# Reading a minibinder interface, side chain by side chain

The target is an SRPBCC domain-containing protein from Paenibacillus.

Target sequence: MFLKKKKSASSPGPTPSGKRGLYMTRVFDAPRDELFELFTQGEHMKNWWGPRGYEMTILGQELAPGGFIHYKQQSPEGNVMWGKFTYREIEAPEKLVYANSFADETGKTVRAYFSKDWPLEIVNTVTFEQTEDGRTKLTLQGQPEDAKKAENRVFEALRDHLKQGFTETFDLLDEYIEKRKSQ

Starting minibinder sequence: EEDDEEFPDEDAGYEPDAPQYSEEQKKAGYILFRIMSRNDKPKLKRFLERYAPLRDKRKYTMWVLGVPTN

This is the structural model for those sequences.
Amino acid sequence: MFLKKKKSASSPGPTPSGKRGLYMTRVFDAPRDELFELFTQGEHMKNWWGPRGYEMTILGQELAPGGFIHYKQQSPEGNVMWGKFTYREIEAPEKLVYANSFADETGKTVRAYFSKDWPLEIVNTVTFEQTEDGRTKLTLQGQPEDAKKAENRVFEALRDHLKQGFTETFDLLDEYIEKRKSQ
Amino acid sequence: EEDDEEFPDEDAGYEPDAPQYSEEQKKAGYILFRIMSRNDKPKLKRFLERYAPLRDKRKYTMWVLGVPTN
């Protein structure tokens, strides 16, 4: 028996607040509790967070409000980047709020190397809703945190492009979910 | 110097603490950021052709900026 799993395309409708935020929804073929763990456990995140082909290393994690996950992502060619999520709210299994930023190798938050006007931190609110057929609808809302006027304008200009990066990593998450089903 | 004329580095005074990136990678990153923030698709195409030898080195920055060549 062959069942073709329907992969939800990222479907960014109009931003709910209208003007500055990123908004995306996507349905994943996993139970809500499982999807929440895939988003919050570093050993799972290594399999899907980031661009295809990069190897992620978890340098430290404290999964609690005020804690953070600090990670390195490295290409096969040896190019490295450090980043982190700083957790704001963790409401298992239905809600996660975190600030994403670039980091240095010690876990200190740093600005993006490619612009002084890229926001230092972007706060993502992620909610997880169980669908009637037992899958999970994920909603992501993202906006700059405490950002200057120029930083808000840059984020707004890039908003639609940022959806493409999330689409790529969410495709990897779909692949990881399917891989887990085959054990 | 041809890259300077077509792709001027308007962020030349910005000195980020990012020792993992060469100066060539930083320059390419500044230029790509400006192209993407302006949604200049023709210039993006020329950038990707001009900087093809740096493709693997800039893939992370492309992902962050949402370039659809993943």

All structures and binding outcomes here are computed predictions, not measurements.

## The binder's first and third helices

Trial 1 makes the replacement p.Phe33Ile in the binder's first helix, where Phe33 rests against the target's Phe114, Ser115, Val154 and Leu158. The computed result is much weaker binding than for the starting design, our initial baseline. The variant has no reliable placement on the target. Isoleucine is still hydrophobic, so this patch probably needs the reach and flat face of the ring.

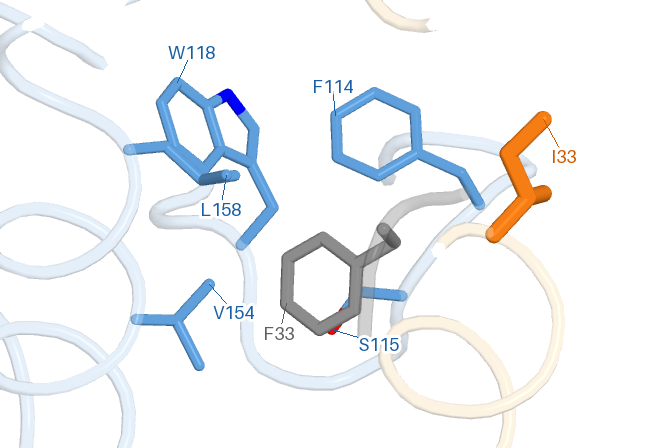
The p.Phe33Ile site, with the old side chain gray, the new one orange, and target residues including Phe114, Val154 and Leu158 blue. The close-ups each come from a single predicted structure, whose polar contacts are dashed; the text follows the consensus of the predictions, so the two can differ.

Trial 2 tests p.Phe33Ile/p.Leu65Phe, adding a replacement in the third helix, where Leu65 touches the target's Phe114 and Trp118. The variant shows far poorer predicted binding than the baseline, and its position is uncertain. A ring at 65 does not make up for the one removed at 33, though its effect alone is unknown.

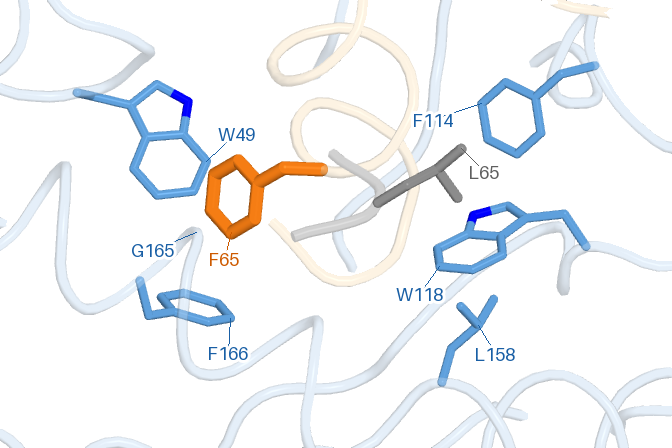
The p.Leu65Phe replacement laid onto the baseline's pose, near target Trp49, Phe114 and Trp118.

Trial 3 introduces p.Asp56Arg in the third helix, where Asp56 lies against another negative residue, the target's Glu77. The replacement is predicted to compromise affinity severely. No dependable bound structure emerges, so contacts cannot explain why a seemingly attractive charge pairing fails. Arginine's bulk or charge may be a greater problem than the loss of aspartate.

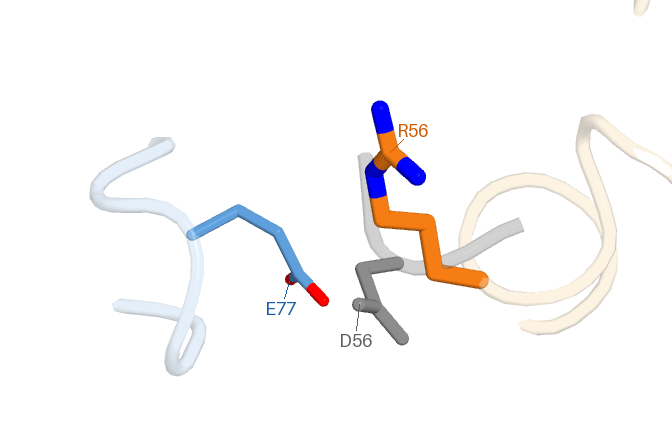
The p.Asp56Arg replacement beside target Glu77.

Trial 4 moves one helical turn along, to p.Tyr60Leu. The binder's Tyr60 nestles among target Pro51, Tyr54, Gln73 and Met81 and hydrogen-bonds to Gln73. Against the baseline, the variant ranks lower for predicted binding. Its contacts are unresolved, but leucine probably cannot cover as much of this surface as a broad aromatic ring.

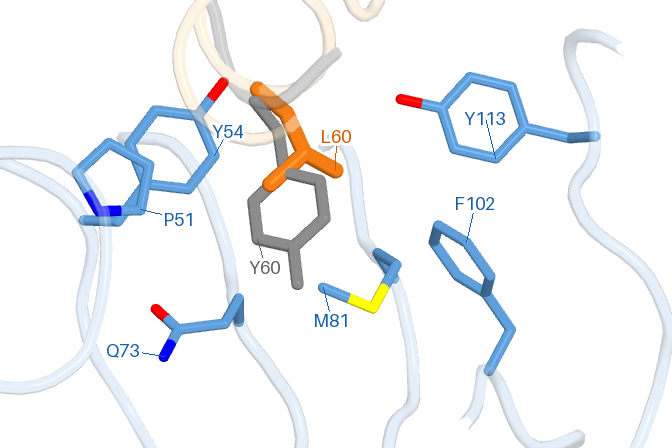
The p.Tyr60Leu replacement among target Pro51, Tyr54, Gln73 and Met81.

Trial 5 tests its neighbor with p.Thr61Pro. Thr61 hydrogen-bonds to the target's Tyr113 and leans on Phe114. With proline built in, the target is expected to find the binder a much looser partner. The complex cannot be modelled with confidence. Proline lacks both the hydroxyl and the backbone amide hydrogen, so it may cost that bond and distort the helix too.

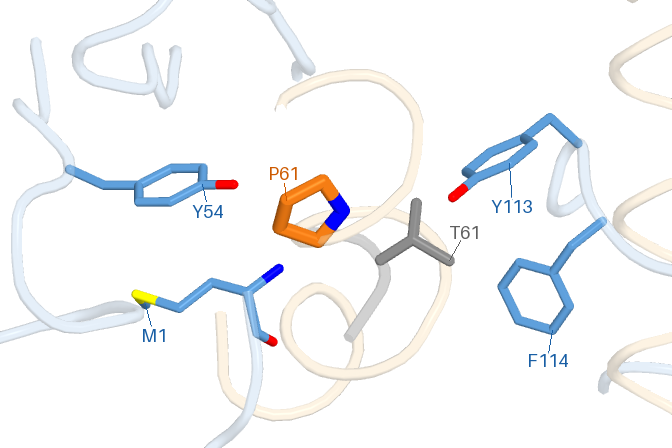
The p.Thr61Pro replacement with target Tyr54, Tyr113 and Phe114.

Trial 6 makes p.Trp63Leu, also in the third helix, where Trp63 lies along the target loop of Trp49, Gly50 and Pro51. If this replacement is made, the binder is predicted to bind far worse. It finds no convincing orientation. Glycine and proline offer a good resting surface for a wide indole ring, which leucine likely cannot imitate.

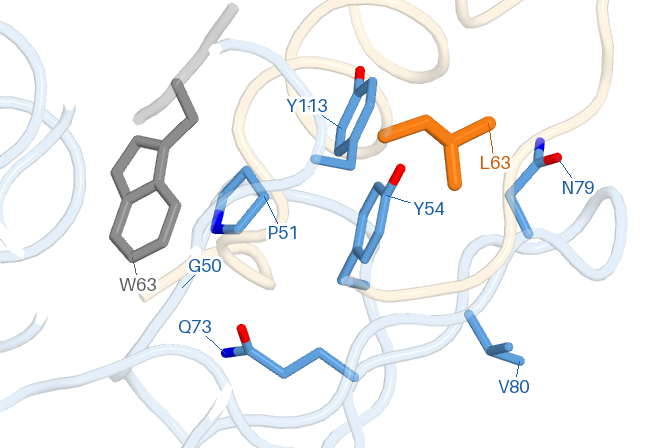
The p.Trp63Leu replacement laid onto the baseline's pose, with target Gly50, Pro51 and Tyr54.

## The binder's flanking loops

Trial 7 places p.Gly66Thr in the loop after the third helix, where Gly66 only grazes target His161, Gln164 and Gly165. The calculation gives much weaker binding, with no trustworthy arrangement of the two chains. Glycine fits tight spaces and adopts backbone angles that threonine resists, and either property could matter here.

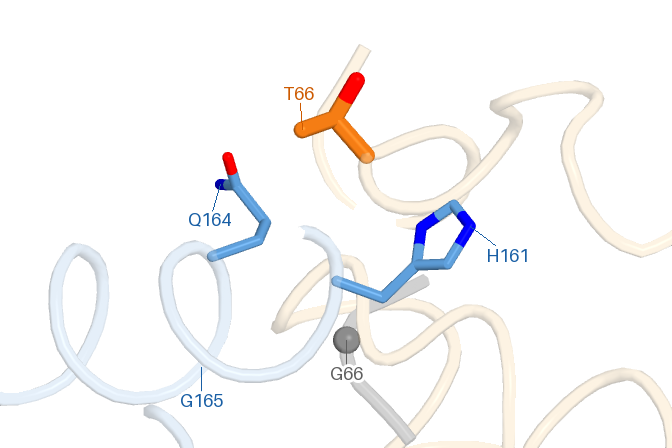
The p.Gly66Thr replacement laid onto the baseline's pose, beside target His161, Gln164 and Gly165.

Trial 8 combines p.Pro16Tyr/p.Gln25Ala. Pro16, in the binder's opening loop, rests on target Tyr113, which Gln25 brushes from the first helix. This variant shows poorer predicted binding, so the starting design remains the baseline. The new contacts are uncertain. Losing proline's rigidity may loosen the loop, but the two replacements cannot be judged separately.

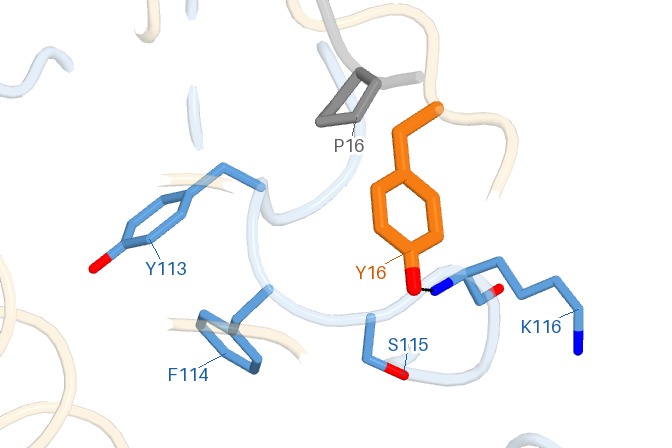
The p.Pro16Tyr replacement near target Tyr113, Phe114, Ser115 and Lys116.

## Around the target's Tyr113 and Phe114

Trial 9 makes p.Tyr30Arg in the first helix, where Tyr30 has only glancing contact with target Phe114. The replacement is predicted to boost affinity greatly, and the variant becomes the baseline. Arg30 settles against Phe114, as does the binder's Tyr14. Binder Arg34 gains a salt bridge to target Asp117, while binder Tyr60 loses its hydrogen bond to target Gln73. Arginine's long chain and flat, charged tip suit an aromatic face, and may help seat the helix against this target loop.

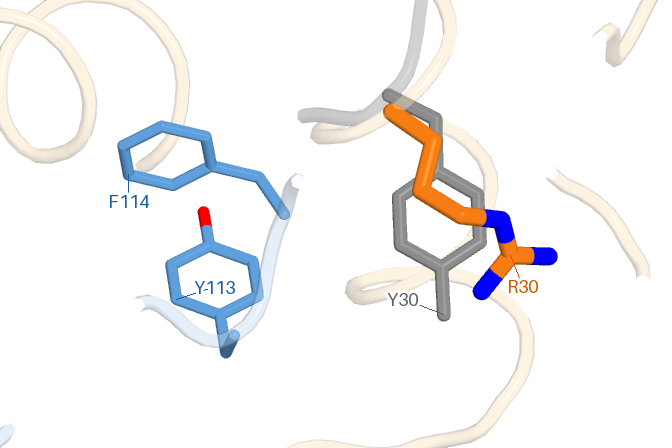
The p.Tyr30Arg replacement beside target Tyr113 and Phe114.

Trial 10 adds p.Ser37Val/p.Lys57Phe. In the first helix, Ser37 skims target Ala157 and Leu158; in the third, Lys57 touches target Asn79. Compared with the baseline, the variant ranks higher for predicted binding, and both replacements carry forward.

Val37 now presses on target Leu158, which binder Phe33 gives up, and Phe57 reaches target Tyr113 as well as Asn79. Binder Lys26 also meets Tyr113, and hydrogen bonds link binder Tyr60 and Trp63 to target Gln73 and Thr169, respectively. Extra buried hydrophobic surface plausibly helps, though neither replacement can take the credit alone.

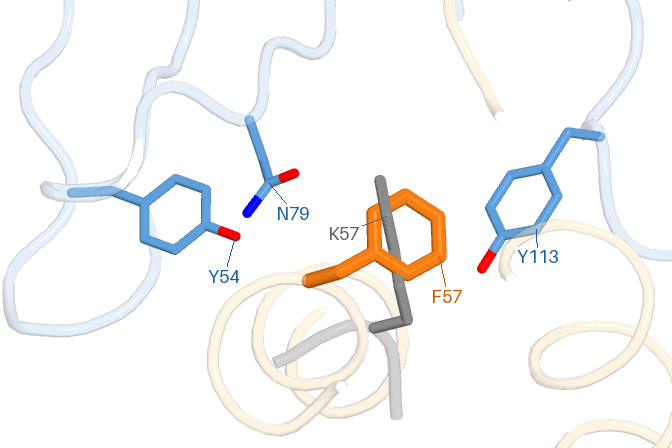
The p.Lys57Phe replacement with target Tyr54, Asn79 and Tyr113.

Trial 11 tests p.Arg58Leu at a third-helix position with no consistent target contact. With leucine installed, the target is expected to find the binder a tighter partner, making this the new baseline. Leu58 only just reaches target Tyr113. Binder Tyr21 picks up target Val80, and binder Tyr60 again loses its hydrogen bond. These contacts explain little; perhaps leucine steadies the binder's own fold.

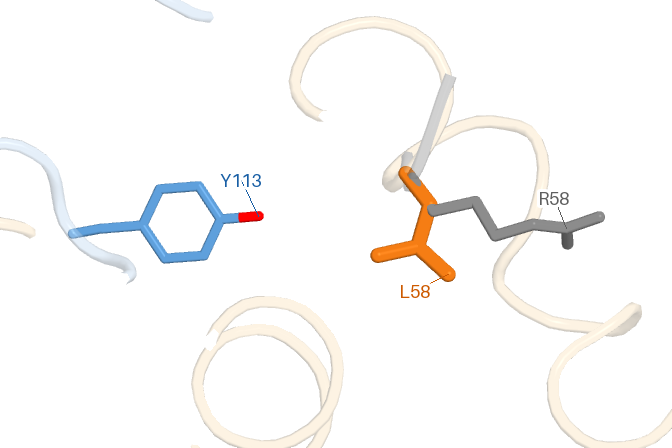
The p.Arg58Leu replacement near target Tyr113.

Trial 12 introduces p.Gly29Leu in the first helix, where Gly29 lightly touches target Tyr113 and Phe114. With this replacement, the binder is predicted to bind worse, and the baseline stays. Leu29 does engage both rings, and other contacts appear, including the hydrogen bond from binder Tyr60 to target Gln73. However, binder Tyr14 and Gln20 lose their contacts with target Tyr113 and Trp82, respectively. The added bulk may displace the binder's opening loop.

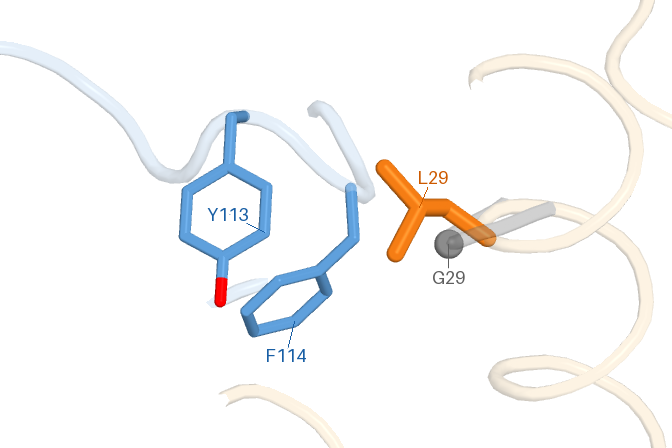
The p.Gly29Leu replacement beside target Tyr113 and Phe114.

## Around the target's Pro51 and Glu77 loops

Trial 13 pairs p.Lys59Ile/p.Pro68Asn. Lys59, in the third helix, lies against target Tyr54, while Pro68, in the binder's tail, grazes target Glu168. Computed binding is essentially unaltered, and the pair is not kept. Ile59 touches both Pro51 and Tyr54 of the target, and Asn68 hydrogen-bonds to Glu168, but binder Tyr21 loses its packing against target Val80. The gains and losses may cancel, or each may simply be small.

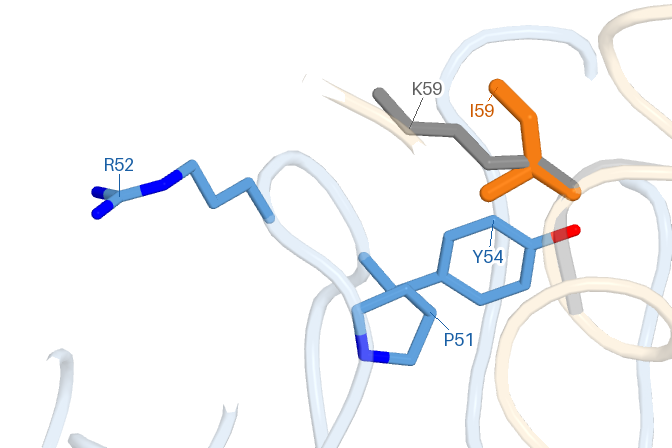
The p.Lys59Ile replacement with target Pro51, Arg52 and Tyr54.

Trial 14 changes both contact helices with p.Phe33Arg/p.Trp63Leu. In the baseline, Phe33 touches target Phe114, Ser115 and Val154, while Trp63 covers target Trp49, Gly50 and Pro51 and hydrogen-bonds to Thr169. The pair sharply compromises predicted affinity and is dropped.

Of those partners, Arg33 keeps Phe114 and Ser115, and Leu63 only Pro51. The binder shifts, and its other losses include the salt bridge from Arg34 to target Asp117. Together with the single replacements at these positions, this suggests that both aromatic side chains act as anchors.

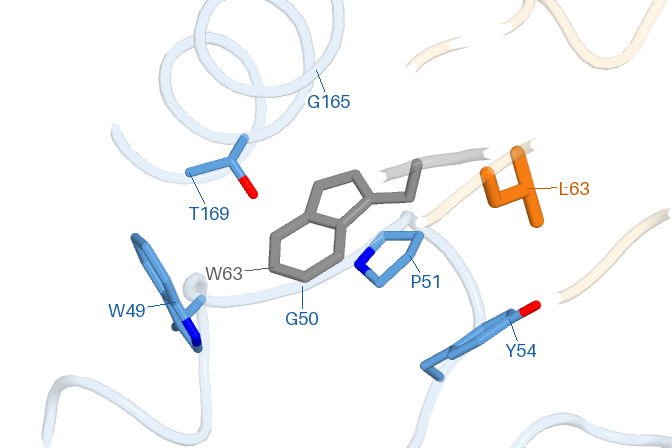
The p.Trp63Leu replacement with target Trp49, Gly50, Pro51 and Thr169.

Trial 15 makes p.Asp56Ala. In this baseline, Asp56 still adjoins target Glu77, and it hydrogen-bonds to target Ser75, Asn79 and, through its backbone, Tyr54. The variant ranks about level with the baseline for predicted binding and is not adopted. Ala56 retains only the contact with Glu77. Relief from charge repulsion may offset the lost bonds, which fits the idea that the earlier trouble came from arginine itself, although that trial used a different baseline.

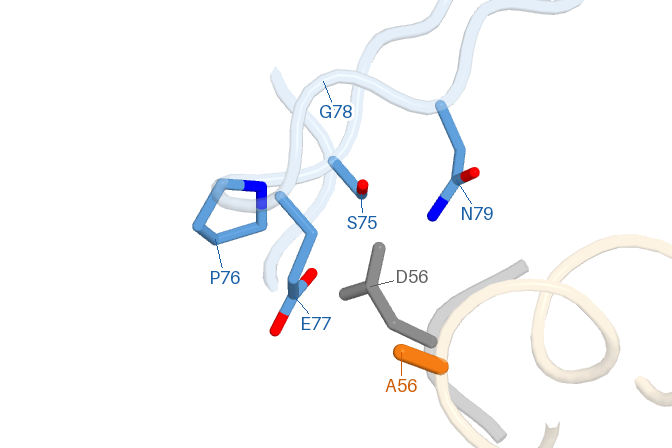
The p.Asp56Ala replacement beside target Ser75, Glu77 and Asn79.

## The interface as a whole

The best design overall comes from trial 11 and carries p.Tyr30Arg/p.Ser37Val/p.Lys57Phe/p.Arg58Leu. Its predicted binding is far better than the starting design's, and its interface is modelled with confidence.

Final sequence: EEDDEEFPDEDAGYEPDAPQYSEEQKKAGRILFRIMVRNDKPKLKRFLERYAPLRDFLKYTMWVLGVPTN

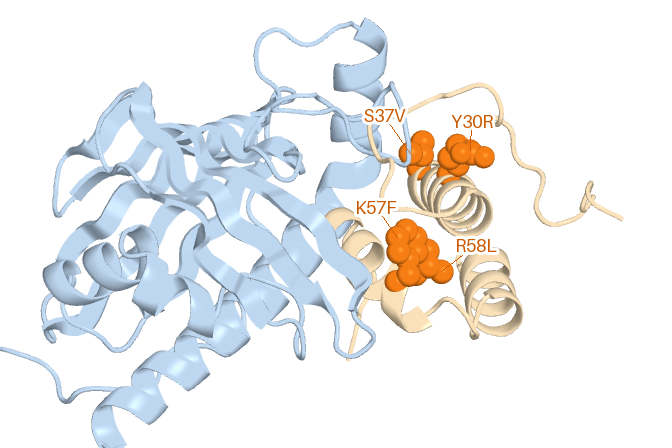
The final complex, with the target pale blue, the binder pale orange, and side chains that differ from the start as orange spheres.

The predictions favor a binder that surrounds the target's Tyr113 and Phe114 and anchors itself with aromatic side chains: Phe33 against target Phe114 and Val154, Tyr60 among target Pro51, Tyr54 and Met81, and Trp63 along target Trp49 to Pro51. For binder Tyr60, packing seems to matter more than the hydrogen bond, which comes and goes without tracking the outcome.

Around those anchors, they favor arginine at binder position 30, the hydrophobic pair Val37 and Phe57, leucine at 58 and a retained hydrogen-bonding threonine at 61. Binder position 56 accepts aspartate or alanine, and positions 59 and 68 show some tolerance.

They argue against trading the binder's aromatic anchors for smaller aliphatic residues, putting proline at 61 or arginine at 56, changing Pro16 and Gln25 together to tyrosine and alanine, and adding bulk at Gly29 or Gly66.